# Designing a nanobody against a DUF3597 domain-containing protein

The target was a DUF3597 domain-containing protein from Pseudomonadota.

Target sequence: MASVMDQCVAECGQSLNWRASIVDTMKALGIDSSLDHRKQLAQELKYTGDMNDSASMNVWLHAQLMTALAVNGGKLPANLA

Starting nanobody, numbered sequentially like the target: QVQLVESGGGLVQAGGSLRLSCAASGRGVIIARTGWFRQAPGKERDIVAAITSGEGRTYYADSVKGRFTISRDNAKNTVYLQMNSLKPEDTAVYYCNAIYLDLRTVRFLSSWGQGTQVTVSS

Structure prediction before any mutation:
Amino acid sequence: MASVMDQCVAECGQSLNWRASIVDTMKALGIDSSLDHRKQLAQELKYTGDMNDSASMNVWLHAQLMTALAVNGGKLPANLA
Amino acid sequence: QVQLVESGGGLVQAGGSLRLSCAASGRGVIIARTGWFRQAPGKERDIVAAITSGEGRTYYADSVKGRFTISRDNAKNTVYLQMNSLKPEDTAVYYCNAIYLDLRTVRFLSSWGQGTQVTVSS
Repeated sequence: MASVMDQCVAECGQSLNWRASIVDTMKALGIDSSLDHRKQLAQELKYTGDMNDSASMNVWLHAQLMTALAVNGGKLPANLA
Repeated sequence: QVQLVESGGGLVQAGGSLRLSCAASGRGVIIARTGWFRQAPGKERDIVAAITSGEGRTYYADSVKGRFTISRDNAKNTVYLQMNSLKPEDTAVYYCNAIYLDLRTVRFLSSWGQGTQVTVSS
């Protein structure tokens, strides 16, 4: 997980705190990180909390993405990372 | 699932140009990255170029920098590879690949197209 995220950060050319920031994680992965898209993603992933509490929503979203990366051994498929 | 269909390959003289297209389709996915790979006979499949879906950040292999340009059209869910100043060593089958988040399973997956042949004559 750390190596794929570190490579994504190098590609971005930005200083990204992907370990703690959902926005930075989404940027490193190449996904649109805007608030509207985070709310849409939360809804599609069945978040049951208050979407207007963005801090709680963001922590939950970050955990979902970290779990997805961990299940894939910390690597993106097909070596595009 | 994401399905990818490549088009735009063909036979071209050295110094010429081709534009490859990769049309993506699928429900319940968020595409994170799309890229082009190529495989020449007897060789491994190598990355050529890639682009991210969010900010449109690009990557190019050293062998194609300055000659190839990857771009996307969000309205058409299509990624393009403009190939200029083609050389015989660019001859290969070109494959499109996408990395995506499957929203049903919450898993990162990839899909490959079937490939399109590019042949550059000297």

All structures and binding outcomes described here were computed, not measured.

## The CDR2 edge and its neighbouring loops

The first trial, S53H + S110D, left the nanobody about as likely to bind, by the model, as the starting design, which remained the baseline. His53 in CDR2 kept the hydrogen bond to target Gly30, which joins backbone to backbone and needs no particular side chain. Asp110 in CDR3 lay against target Pro77, as serine had. Binder Glu55 gained contact with target Lys27, while framework Phe37 lost contact with target Leu80.

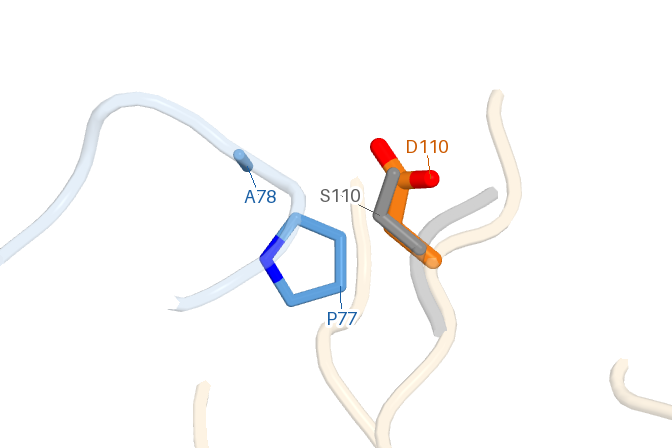
S110D beside target Pro77 and Ala78, with the old side chain in gray, the new one in orange and target residues in blue. These views use one predicted model apiece and draw its polar contacts as dashes; a bond that most other predictions lack is treated as absent in the text.

With A32Q + E55V, predicted binding became far less likely. Ala32 in CDR1 had rested against target Ile31, and Glu55 had grazed target Cys12, Gln14 and Lys27. The variant could not be placed reliably. Glutamine may have crowded the alanine's site, or the loss of an acid near a lysine may have mattered.

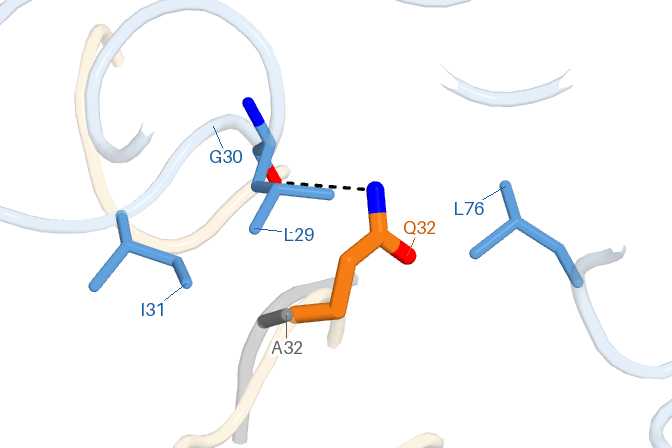
A32Q near target Leu29, Gly30, Ile31 and Leu76.

E55K + L101V was also far less likely to bind, by the model, and yielded no trustworthy complex. Lys55 brought a positive charge near target Lys27, a possible repulsion. Valine shortened CDR3 residue Leu101, which had only brushed target Leu41 and Leu65.

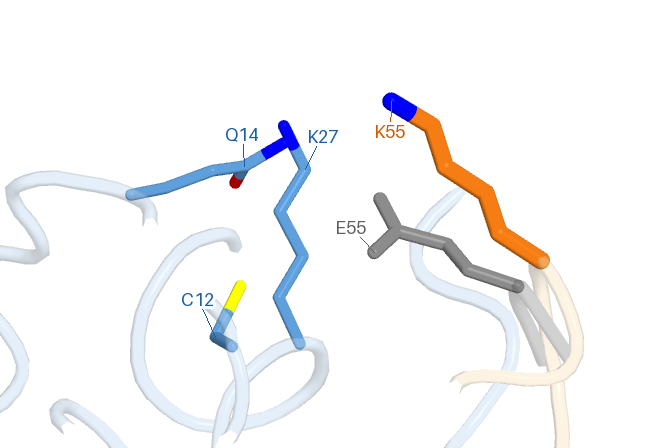
E55K laid onto the earlier design's pose, near target Cys12, Gln14 and Lys27.

## The hydrophobic face and the CDR3 tip

I30F + F108L made little difference to the predicted chance of binding, and the baseline stood. In CDR1, Phe30 kept the isoleucine's contact with target Ile31 and also reached His37 and Gln40. In CDR3, Phe108 had spanned target Leu29, Ala68, Leu69, Leu76 and Pro77, whereas the smaller leucine retained only Leu69 and Pro77. Binder Leu101 gained target Ile31, and binder Val106 gained Leu65 and Ala68, though Arg107 lost target Val71. The gains may have offset the losses.

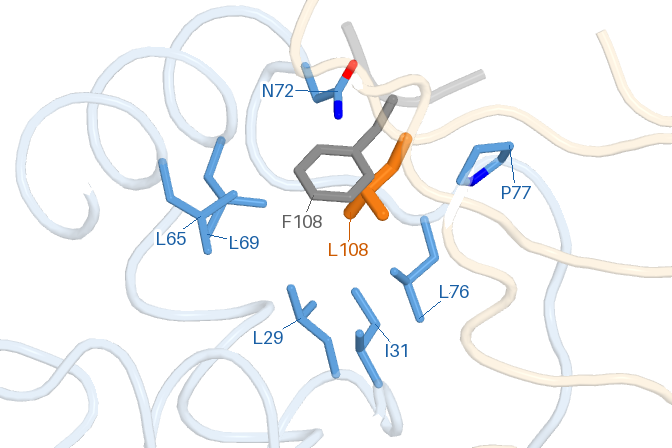
F108L among target residues including Leu29, Leu69, Leu76 and Pro77.

The model rated R104D + T105G about as likely to bind as the baseline, and it was not kept. Neither CDR3 position held a lasting target contact before or after, which may explain why a charge reversal and a lost side chain were tolerated. Nearby, binder Arg107 slipped off target Val71.

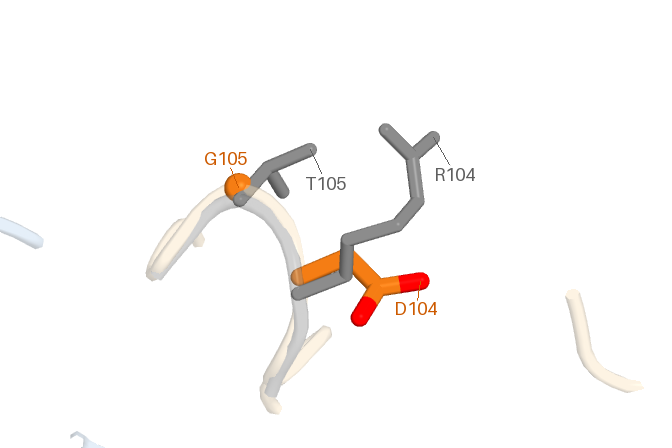
R104D + T105G, with no target residue close enough to be drawn.

R33I + S110V made binding far less likely, by the model, leaving no dependable pose. Arg33 in CDR1 had formed a salt bridge with target Glu11, hydrogen bonded to the backbone of Ala28 and Leu29, and lain against Leu80. An isoleucine side chain can make none of those polar interactions. That was a plausible cause, although the valine introduced beside target Pro77 could have contributed.

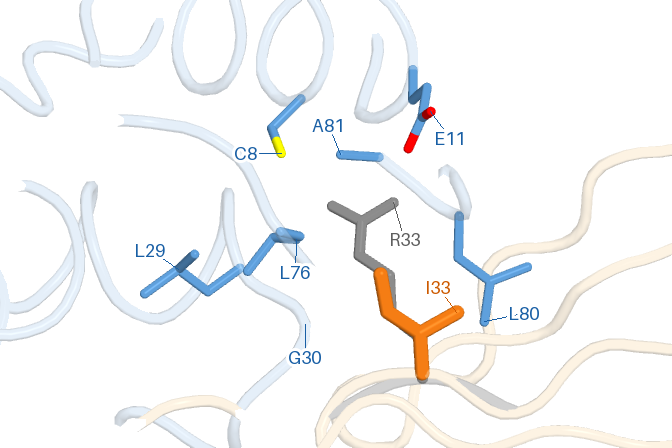
R33I laid onto the earlier design's pose, near target Glu11, Leu29, Leu80 and Ala81.

L103R + F108Y likewise came out far less likely to bind, with no credible predicted pose. Leu103 in CDR3 had leaned on target Glu44 and Leu45. Arginine might have paired with the glutamate, but it also put a charge beside the leucine, while tyrosine brought a hydroxyl to the largely nonpolar site of Phe108. Either could have been costly, since burying an unpaired polar group is unfavorable.

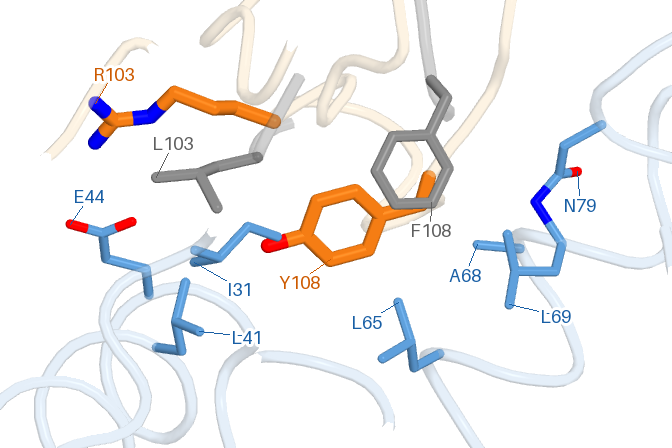
L103R + F108Y near target Leu41, Glu44, Leu65, Ala68 and Leu69.

## The CDR1 and CDR2 contacts around target Gly30 and Ile31

I30V + S53H + V106P was more likely to bind, by the model, and became the baseline. Each new residue kept its predecessor's partner on the target: Val30 met Ile31, His53 bonded to the Gly30 backbone, and Pro106 met Leu45. Binder Glu55 gained target Lys27 and Phe37 lost target Leu80, but the same shifts had brought no benefit in the first trial. The contacts therefore did not explain the gain. Proline may have stiffened CDR3 in a suitable shape, though no trial isolated it.

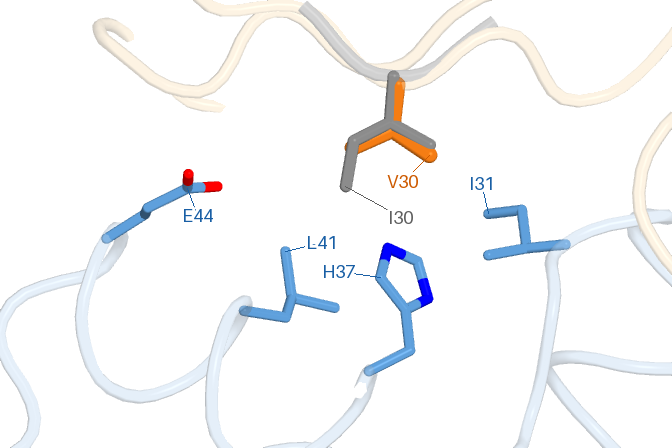
I30V near target Ile31, His37, Leu41 and Glu44.

After A32N + H53Y + F108I, the predicted chance of binding fell sharply and the pose became uncertain. Asparagine put a larger, polar group beside target Ile31, and tyrosine enlarged the residue bonded to target Gly30. Isoleucine removed the ring of Phe108, which in this baseline covered target Leu29, Ala68, Leu69 and Leu76 while its backbone hydrogen bonded to Asn72. Any of these changes could have disturbed the fit.

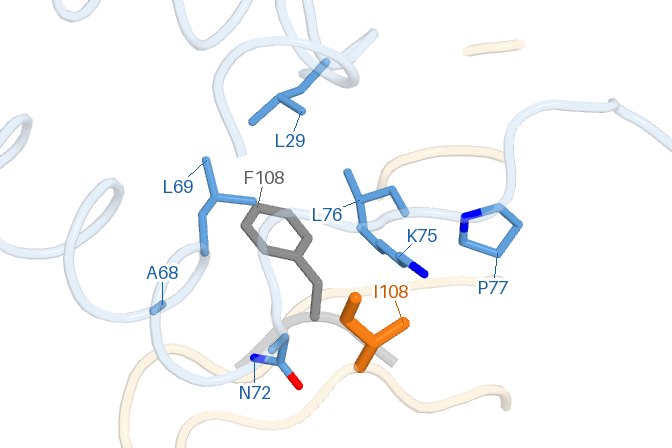
F108I near target Leu29, Ala68, Leu69, Asn72 and Leu76.

G54R + L103I was far less likely to bind, and the model found no convincing placement. Binder Gly54 had shared a backbone hydrogen bond with target Gly30, a close approach that arginine might obstruct. Isoleucine kept position 103 nonpolar but branched nearer the backbone, possibly spoiling the fit against target Glu44 and Leu45.

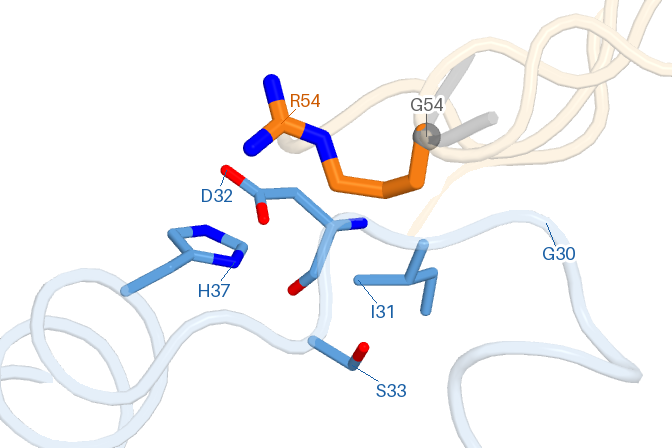
G54R laid onto the earlier design's pose, near target Gly30, Ile31, Asp32 and His37.

By the model, F108Q + S110W made binding much less likely, again without a reliable complex. Glutamine offered a polar amide to the target leucines that Phe108 had covered, a probable mismatch. Tryptophan added considerable bulk where serine had touched target Pro77.

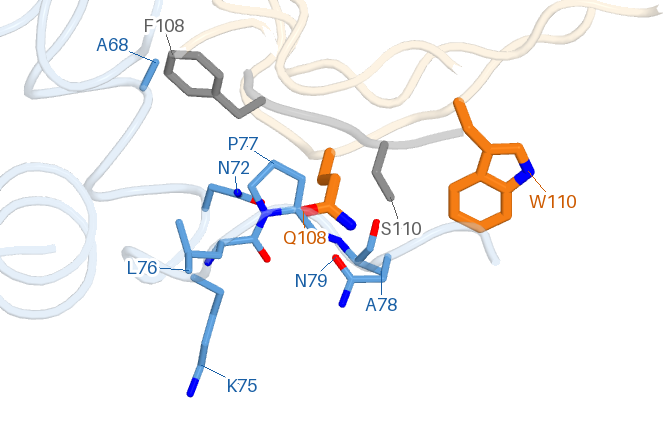
F108Q + S110W near target Ala68, Asn72, Leu76, Pro77 and Asn79.

A32T + S110F left the predicted likelihood of binding essentially unchanged and was not adopted. Thr32 still touched target Ile31, and Phe110 still touched target Pro77. Position 110 could thus hold an aromatic ring, so bulk alone was a doubtful explanation for the preceding trial.

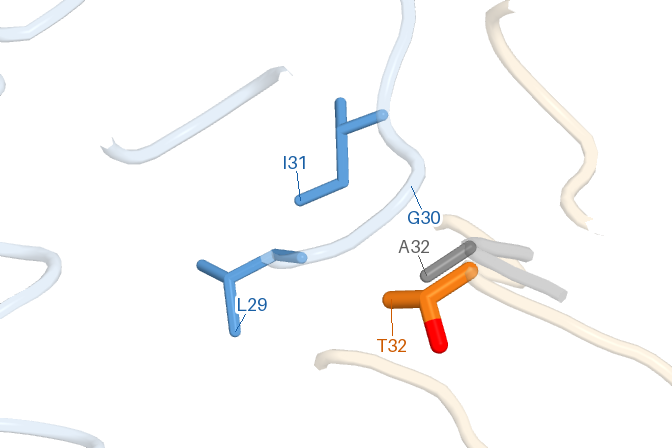
A32T beside target Leu29, Gly30 and Ile31.

With V30I + A32I, the nanobody was far less likely to bind, by the model, and had no well-defined pose. Both positions had contacted target Ile31. Because Ile30 had been accommodated in the starting design, suspicion fell on Ile32. A tight space at position 32 would fit all its variants: alanine and threonine were tolerated, whereas designs with asparagine, glutamine or isoleucine fared badly.

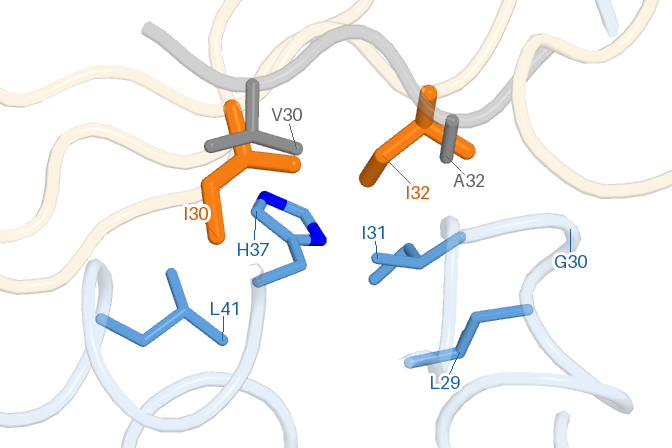
V30I + A32I near target Leu29, Gly30, Ile31, His37 and Leu41.

## The target's C-terminal loop and the flanking contacts

T105E + S110D made binding more likely, by the model, and both replacements entered the baseline. Glu105, like threonine, had no persistent target partner, and Asp110 kept the contact with target Pro77. These unchanged contacts offered no explanation. S110D had also appeared in the neutral first trial, so its own contribution was uncertain.

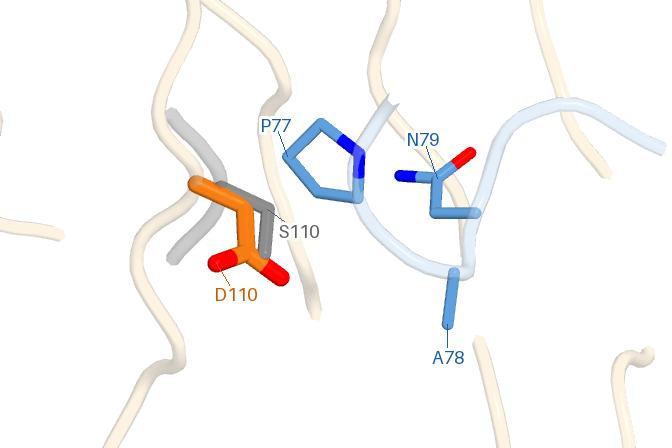
S110D beside target Pro77, Ala78 and Asn79.

R57S + I99L raised the predicted likelihood of binding again and was carried forward. In CDR2, serine gave up the contact of Arg57 with target Cys12 and its hydrogen bonds to the backbone of Lys27 and Ala28. In CDR3, Leu99 kept the isoleucine's contacts with target Pro77 and Leu80 but not Asn79. Binder Phe37 and Asn97 now met target Leu80, and Asp110 hydrogen bonded to target Asn79, although Phe108 lost a contact with target Ile31. Better seating of the target's C-terminal loop may have outweighed the losses.

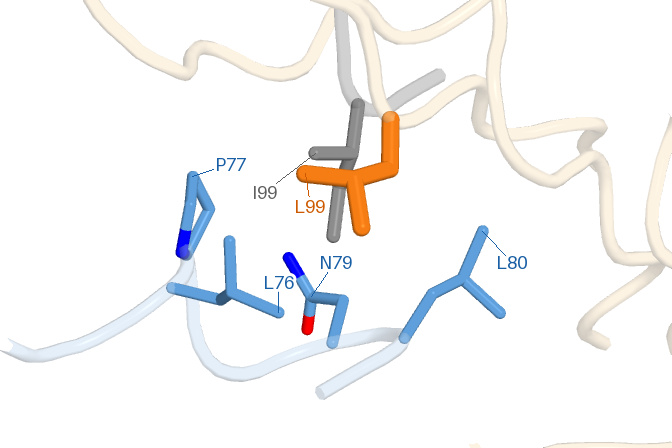
I99L beside target Leu76, Pro77, Asn79 and Leu80.

N97R + L99P proved far less likely to bind in the model. Arg97 traded the asparagine's contact with target Leu80 for contacts with Pro77 and Asn79 and hydrogen bonds to the backbone of Pro77 and Ala78. Pro99, however, no longer held the target. Binder Phe37 lost target Leu80, Gly54 lost its bond to target Gly30, and Arg33 rearranged around target Leu29 and Gly30. The new hydrogen bonds apparently could not repay the lost nonpolar packing and wider disturbance.

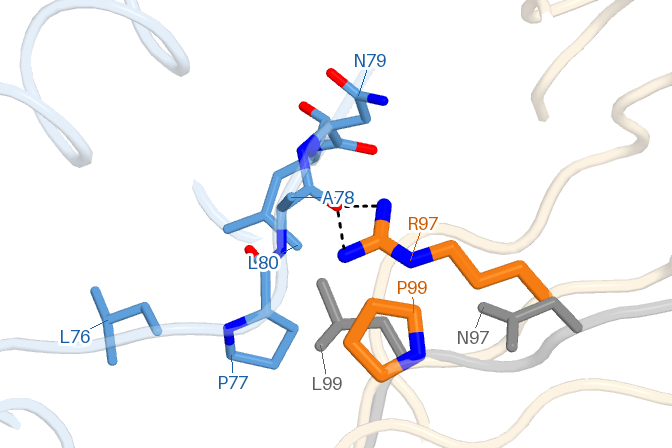
N97R + L99P along target Leu76, Pro77, Ala78, Asn79 and Leu80.

For R33K + T34Q + F108L, too, predicted binding was far less likely. Arg33 had hydrogen bonded to the backbone of target Ala28, Leu29, Leu80 and Ala81. Lysine kept the charge but held only Leu80, probably because it lacks arginine's broad array of donors. Gln34, like threonine, merely skimmed target Leu80. Leu108 kept target Leu69 and the backbone bond to Asn72 and gained Pro77, but lost Leu29, Ala68 and Leu76. Since F108L had been tolerated alongside I30F, Lys33 was the stronger suspect.

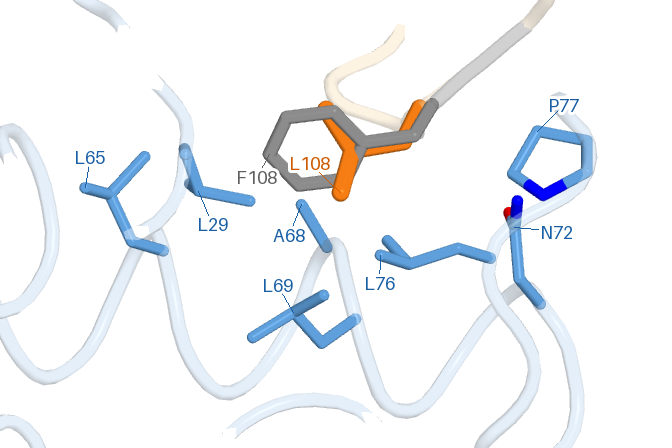
F108L among target Leu29, Ala68, Leu69, Asn72, Leu76 and Pro77.

E55L + L101Y was far less likely to bind, by the model, and could not be positioned with confidence. Leucine removed the salt bridge that Glu55 by then formed with target Lys27. Tyrosine may have crowded target Leu41, Leu65 and Ala68, which Leu101 had touched only lightly.

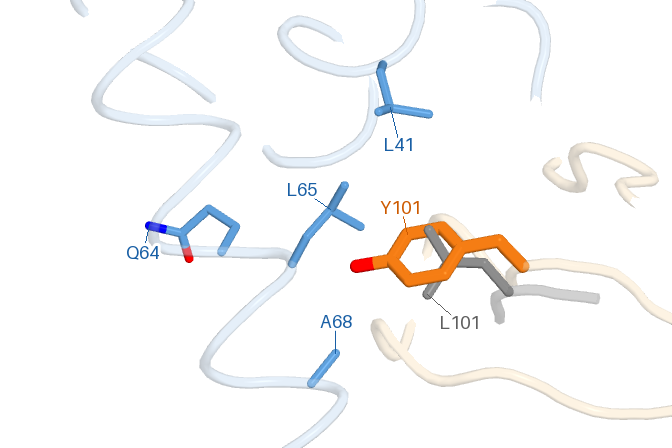
L101Y near target Leu41, Gln64, Leu65 and Ala68.

## The final interface

The best design carried I30V + S53H + R57S + I99L + T105E + V106P + S110D. By the model, it was far more likely to bind than the starting nanobody, and its interface was predicted with confidence.

Final sequence: QVQLVESGGGLVQAGGSLRLSCAASGRGVVIARTGWFRQAPGKERDIVAAITHGEGSTYYADSVKGRFTISRDNAKNTVYLQMNSLKPEDTAVYYCNALYLDLREPRFLDSWGQGTQVTVSS

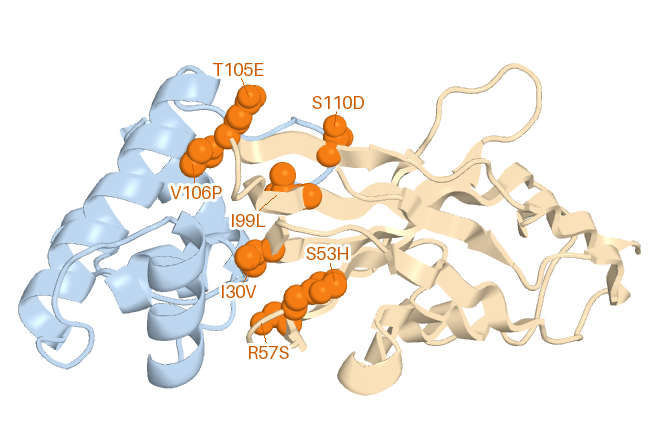
The whole final complex, with the target in pale blue, the binder in pale orange and side chains that differ from the start as orange spheres.

The predictions favored nonpolar CDR3 side chains on the target's helices: Phe108 over Leu29, Ala68, Leu69 and Leu76, Leu103 against Leu41, Glu44 and Leu45, and Pro106 against Leu45. The target's C-terminal loop suited nonpolar packing by binder Leu99 and Phe37 at Leu80, supported by Asn97 and by a hydrogen bond from Asp110 to target Asn79.

Elsewhere, the predictions favored Arg33 as a donor to the target backbone, a small residue at binder position 32 and a nonpolar one at 30 beside target Ile31, backbone bonds from positions 53 and 54 to target Gly30, and Glu55 opposite target Lys27. Binder positions 104 and 105 tolerated acidic residues, and Arg57 was dispensable.

The changes to avoid, by the model, were replacing Arg33, Gly54, Glu55, Leu101 or Leu103, enlarging position 32 beyond threonine, and introducing proline at 99 or a polar group at 108. Each was tried only alongside other replacements, so these cautions remain inferences.